Side-chain swaps in a nanobody against CopZ

The target is the copper chaperone CopZ from Maribacter.

Target sequence: MKIKALTLLLFIAFISCNSSKKSISSSDKTIVATTNNTAIILIEGMACQEGCANKIQTNLLQIDGIEEATISYEKAKGEVVFNPNKVSSETILKTITNTKVKDYVYTIKNVEIKK

Starting nanobody, numbered sequentially along the chain: QVQLQESGGGLVQAGGSLTLSCAVSGLTSSVKDMGWFRQAPGKEREFVAAIRWGNTNTYYTDSVKGRFTISRDNAKNTVFLQMNSLKPEDTAVYYCAASNNALSRREFRPELFDYWGQGTQVTVSS

Predicted complex (target, then binder):
Amino acid sequence: MKIKALTLLLFIAFISCNSSKKSISSSDKTIVATTNNTAIILIEGMACQEGCANKIQTNLLQIDGIEEATISYEKAKGEVVFNPNKVSSETILKTITNTKVKDYVYTIKNVEIKK
Amino acid sequence: QVQLQESGGGLVQAGGSLTLSCAVSGLTSSVKDMGWFRQAPGKEREFVAAIRWGNTNTYYTDSVKGRFTISRDNAKNTVFLQMNSLKPEDTAVYYCAASNNALSRREFRPELFDYWGQGTQVTVSS
């Protein structure tokens, strides 16, 4: 809905990845009066947007209960909107750390949950 | 290396229905999101609908909600767009698109899709 910031930005690991670039572009009508929470997660270990961050994002977005997920290599963070009645923040964090890309290791530096 | 081929376009009267198909071939295991876009003459290509390959969640632009349905055939690598209650403003070339990444809702934009079909014309006459 809102969203139209045209792009997602981001972002690019100049040294570890090709010049992928990429990207950046969020509201609310269905009064979902719901209780979706937002996890702001600082993530270490990503080497680029295309290989690492996009894979983590893809894995998260396949989970039932995840409404949105944006993982940014450039900002070293993820923003995940989720329904806590369907998925726990613990599952979100495990999905990040269990994502397999070569031998990279992803670790959670900090998590803030906003209701 | 994903190839997309649309079919099912044509001329239909307002209020009518059409079903578009998109056959997906090549390295299909790499596809995470599929979508339909459309482009009317003189306008930019705009998002219509998307389906998440892994869990079949669906997403629609507001102007087609309740009228269009995106779906897939699990046994075949085919995505469908059922278009009901068609209006003259739905007239456009419709494109099937695929992404190797699952996209957030704000990312359903043409530049974030990796593969495209050649397009099929849908014309809705009044």

All structures and binding effects described here are computed, not measured.

Is the nanobody's N101→Y variant predicted to bind the target more strongly?

Prediction: No, it appears to bind more weakly. Neither the starting design nor this CDR3 variant can be placed reliably on CopZ, so contacts cannot explain the difference. The starting design remains the template, the best design so far.

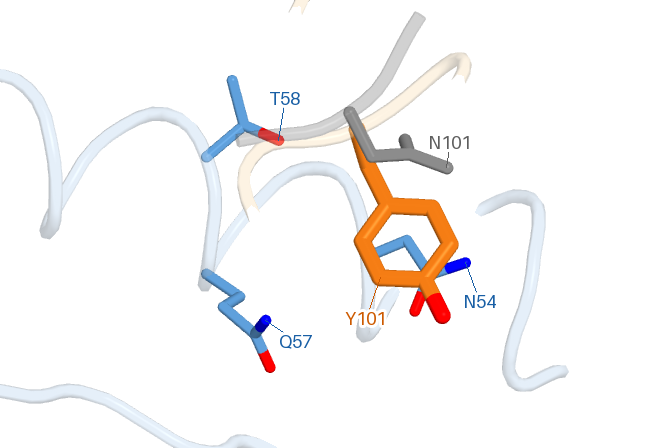
N101→Y, with the old side chain gray, the new one orange, and target residues N54, Q57 and T58 blue. Only one of the repeated predictions is pictured each time, with dashes for its possible hydrogen bonds; only those that persist from model to model count as bonds in the text.

How does binding fare with K32→N + N101→Y?

Prediction: Improved binding. The nanobody now has a defined pose, with N32 in CDR1 grazing target T58 and Q62, and Y101 resting against target N54, all helical residues. Since N101→Y alone does worse, the shorter, neutral side chain at 32 seems to make the difference, at least alongside tyrosine. Both swaps enter the template.

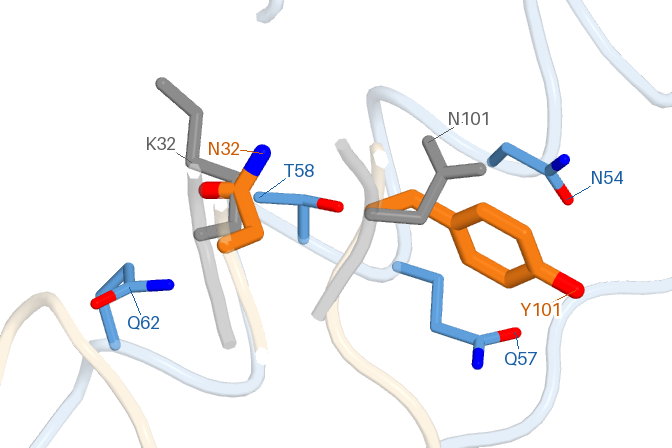
K32→N + N101→Y, with target N54, Q57, T58 and Q62.

Does Y101→R improve complementarity at the interface?

Prediction: No, modelled binding worsens. Arginine lies against target N54 as tyrosine does, but binder S104 loses its hydrogen bond to the backbone of target A69. A flexible, charged chain may support the loop less well than a ring. The template keeps Y101.

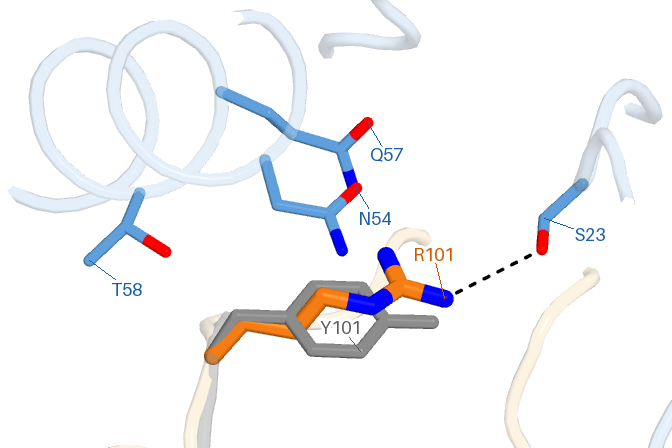
Y101→R, with target N54, Q57 and T58.

Does N32→K + Y101→Q + E107→Q + E111→D strengthen or weaken the complex?

Prediction: It weakens the computed complex. Locally, little looks amiss: K32 leans on target T58, Q101 adds a hydrogen bond to target N54, Q107 keeps the one to target Q57, and position 111 has no lasting contact either way. However, the pose shifts and binder S104 again loses its bond to target A69. No single swap can be blamed, and none is kept.

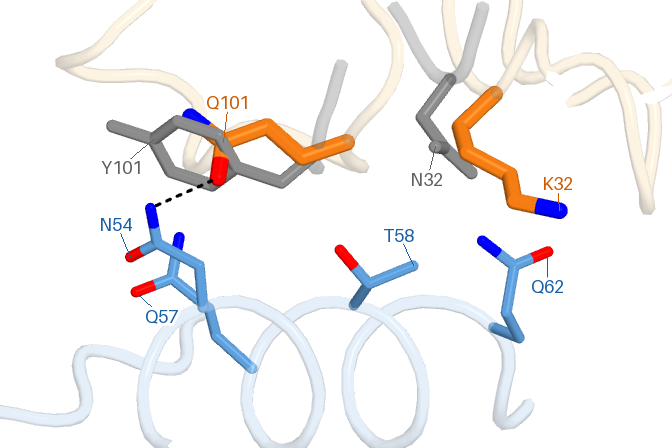
N32→K + Y101→Q, with target N54, Q57, T58 and Q62.

Would the R52→Y variant outcompete the template for the target?

Prediction: No, plausibly it would lose by a wide margin. R52 in CDR2 lies against target L61 and Q62, and with tyrosine no dependable pose emerges. A rigid ring may be unable to follow the helix surface as arginine's long chain does. R52 stays.

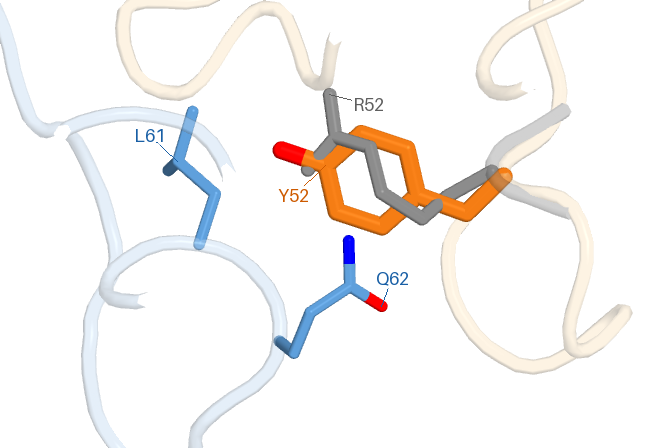
R52→Y, overlaid on the template's pose, with target L61 and Q62.

Does Y101→E make this nanobody a better binder?

Prediction: No, it is expected to be a far worse one. Tyrosine packs against target N54, whereas the glutamate candidate has no reliable placement. Losing the broad ring, adding a negative charge, or both could be responsible. The template is unchanged.

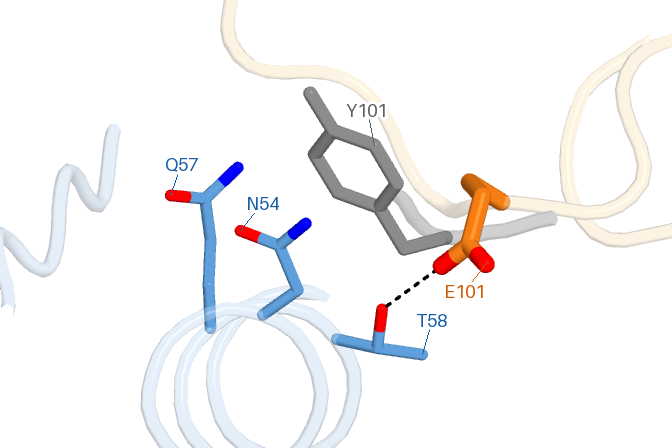
Y101→E, with target N54, Q57 and T58.

Is the R106→S variant predicted to bind more strongly?

Prediction: Yes, it appears to. R106 in CDR3 forms a salt bridge with E68, on a target strand. Serine instead hydrogen-bonds to E68 through both backbone and side chain, and binder S104 now packs against E68 too. The small residue probably lets the loop sit closer, outweighing the loss of the salt bridge and of a hydrogen bond from binder N55 to the backbone of target L61. S106 joins the template.

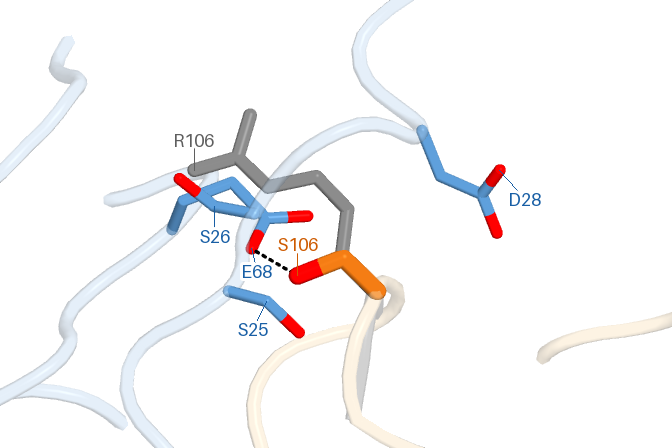
R106→S, with target S25, S26, D28 and E68.

What is the binding outcome of A102→H + S106→T?

Prediction: Severely impaired binding. In the template, the backbone of binder A102 hydrogen-bonds to target Q57 and T58, and the residue nestles against target T58 and L61. The candidate has no trustworthy pose. Histidine may be too large for that space, or threonine's extra methyl may disturb the bonds to target E68. Both swaps are dropped.

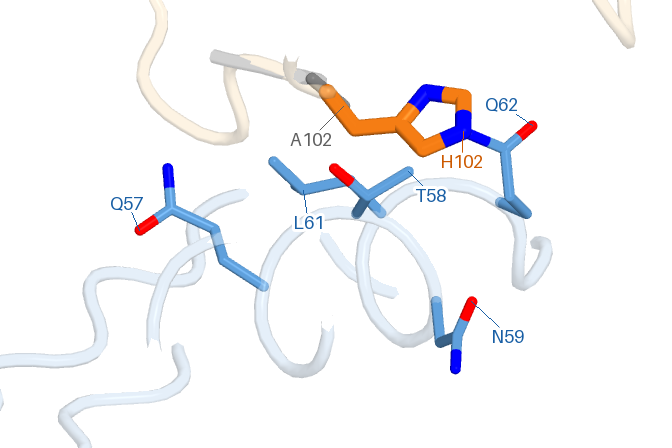
A102→H, overlaid on the template's pose, with target Q57, T58 and L61.

Does L112→K improve the fit between nanobody and target?

Prediction: Yes, in the sense that modelled binding improves. Neither leucine nor lysine at this CDR3 position touches CopZ consistently, so the contacts do not explain the gain. K112 is carried forward.

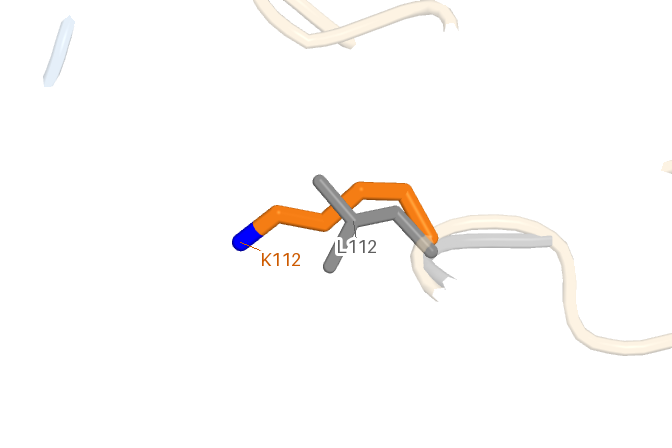
L112→K, with no target residue near enough to be drawn.

Does G54→F + N55→T + L103→V + S104→Y strengthen or weaken the complex?

Prediction: It greatly weakens the computed complex, leaving no clear pose. Binder G54, N55 and L103 only brush the target helix in the template, but S104 packs against target E68 and hydrogen-bonds to it and to the backbone of target A69. Large rings at 54 or 104 could crowd the interface, though the four effects cannot be separated. The template stands.

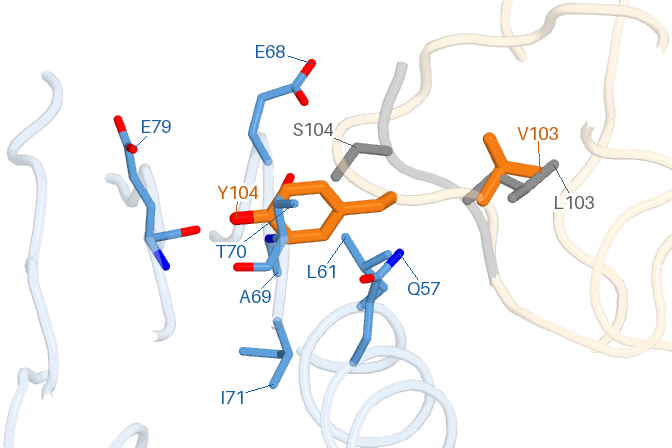
L103→V + S104→Y, overlaid on the template's pose, with target Q57, L61, E68 and A69.

Would W53→L + G54→A + Y101→E + E107→Q outcompete the template?

Prediction: No, plausibly it would lose heavily. Binder A54 presses on target Q62, E101 stays against target N54 and adds a hydrogen bond to target T58, Q107 keeps its bond to target Q57, and position 53 still has no regular contact. The pose shifts, giving binder N32 a hydrogen bond to target Q62 and binder R105 a salt bridge with target E68. Yet binder S106 loses both bonds to E68, and S104 its packing there, so the new contacts apparently do not repay the old. Y101→E is a suspect, given its effect alone. Nothing is kept.

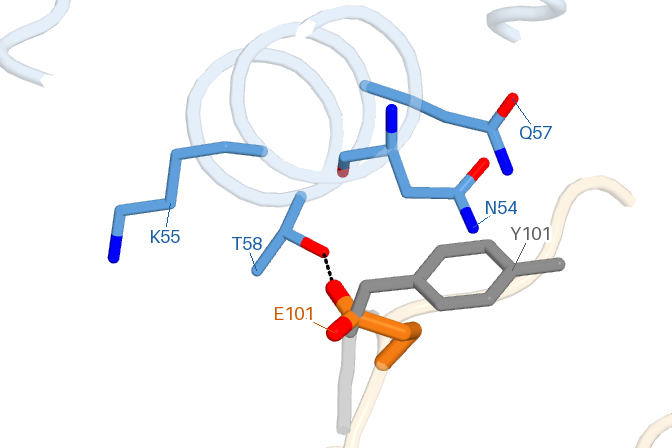
Y101→E, with target N54, K55, Q57 and T58.

Does T28→I + W53→L + T56→S + E107→Q make a better binder?

Prediction: Yes, it is expected to. Binder positions 28, 53 and 56 have no persistent contact before or after, and glutamine at 107 hydrogen-bonds to target Q57 just as glutamate does, so that bond needs no charge. The contacts leave the gain unexplained, and no one swap earns the credit. All four enter the template.

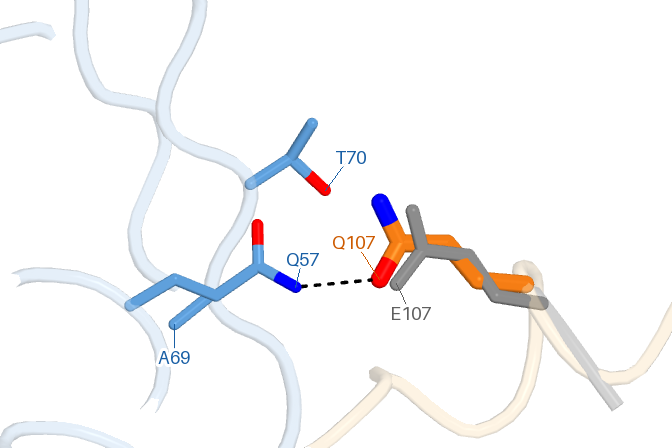
E107→Q, with target Q57, A69 and T70.

Is R52→L + Y101→N + S104→N + S106→E predicted to bind more strongly?

Prediction: No, it appears to bind far more weakly, with no convincing pose. The candidate replaces four contact residues: R52 on target L61, both serines on target E68, and Y101, which in this template lies against target E50 and N54 and hydrogen-bonds to the E50 backbone. Glutamate at 106 might also repel target E68, but the cause is not isolated. The template stays as it is.

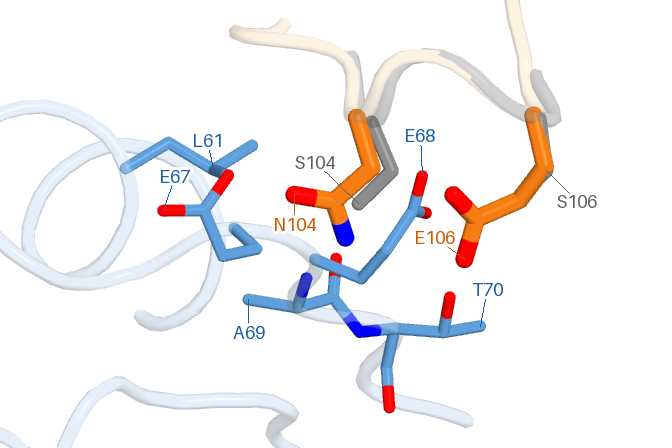
S104→N + S106→E, overlaid on the template's pose, with target E68, A69 and T70.

How does binding respond to Y101→L?

Prediction: Greatly impaired binding. Leucine sits against target N54 and Q57, but the packing and hydrogen bond at target E50 disappear and the pose moves. Hydrophobic bulk alone seems a poor substitute for tyrosine's reach, flat ring and hydroxyl. Y101 remains.

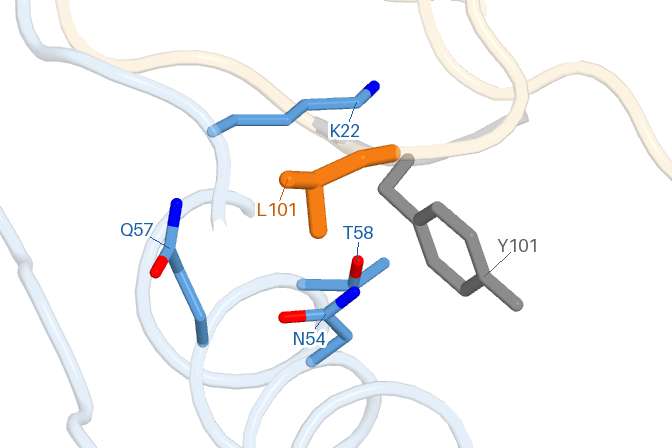
Y101→L, with target N54, Q57 and T58.

Does S104→G improve complementarity at the interface?

Prediction: No, modelled binding worsens. Glycine merely skims target Q57, L61, E68 and A69, without serine's hydrogen bonds to the last two, and binder S106 also loses a bond to E68. Removing the hydroxyl and adding flexibility probably loosens this stretch of loop. The template keeps S104.

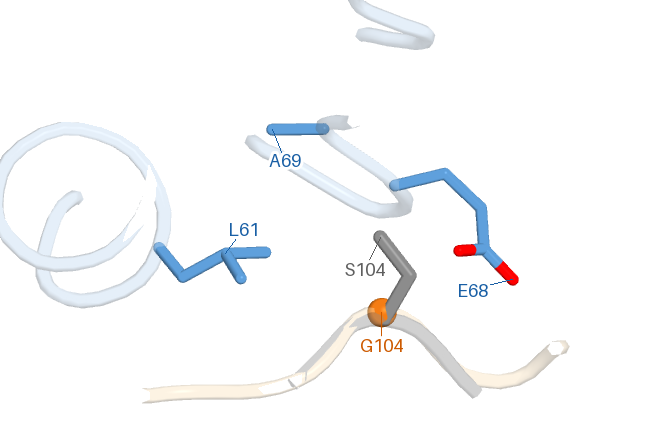
S104→G, with target L61, E68 and A69.

The best design overall carries T28→I + K32→N + W53→L + T56→S + N101→Y + R106→S + E107→Q + L112→K. It is predicted to bind far better than the start, with a confidently modelled interface.

Final sequence: QVQLQESGGGLVQAGGSLTLSCAVSGLISSVNDMGWFRQAPGKEREFVAAIRLGNSNTYYTDSVKGRFTISRDNAKNTVFLQMNSLKPEDTAVYYCAASNYALSRSQFRPEKFDYWGQGTQVTVSS

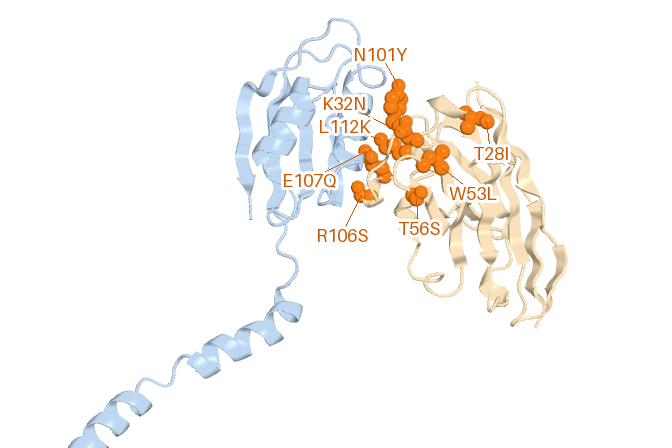
The final complex, with the target pale blue, the binder pale orange, and side chains that differ from the start as orange spheres.

Against CopZ, the predictions favor a CDR3 that spans the target's helix and strand. On the helix side, they favor tyrosine at binder position 101, reaching target N54 and loop residue E50, and alanine at 102, whose backbone bonds to target Q57 and T58. Support comes from asparagine at 32 on target T58, arginine at 52 on target L61, and a hydrogen-bonding side chain at 107 for target Q57. On the strand side, they favor small, polar serines at 104 and 106, which together hold target E68 and the A69 backbone. Binder D114 sits near the like charge of target E50, a possible liability that no candidate tests.

The predictions discourage arginine, glutamate or leucine at 101, tyrosine at 52 and glycine at 104. Less certainly, since those swaps come in groups, they also discourage bulky residues at 102 and 104, and new contacts gained at the expense of the serines' hold on the target strand.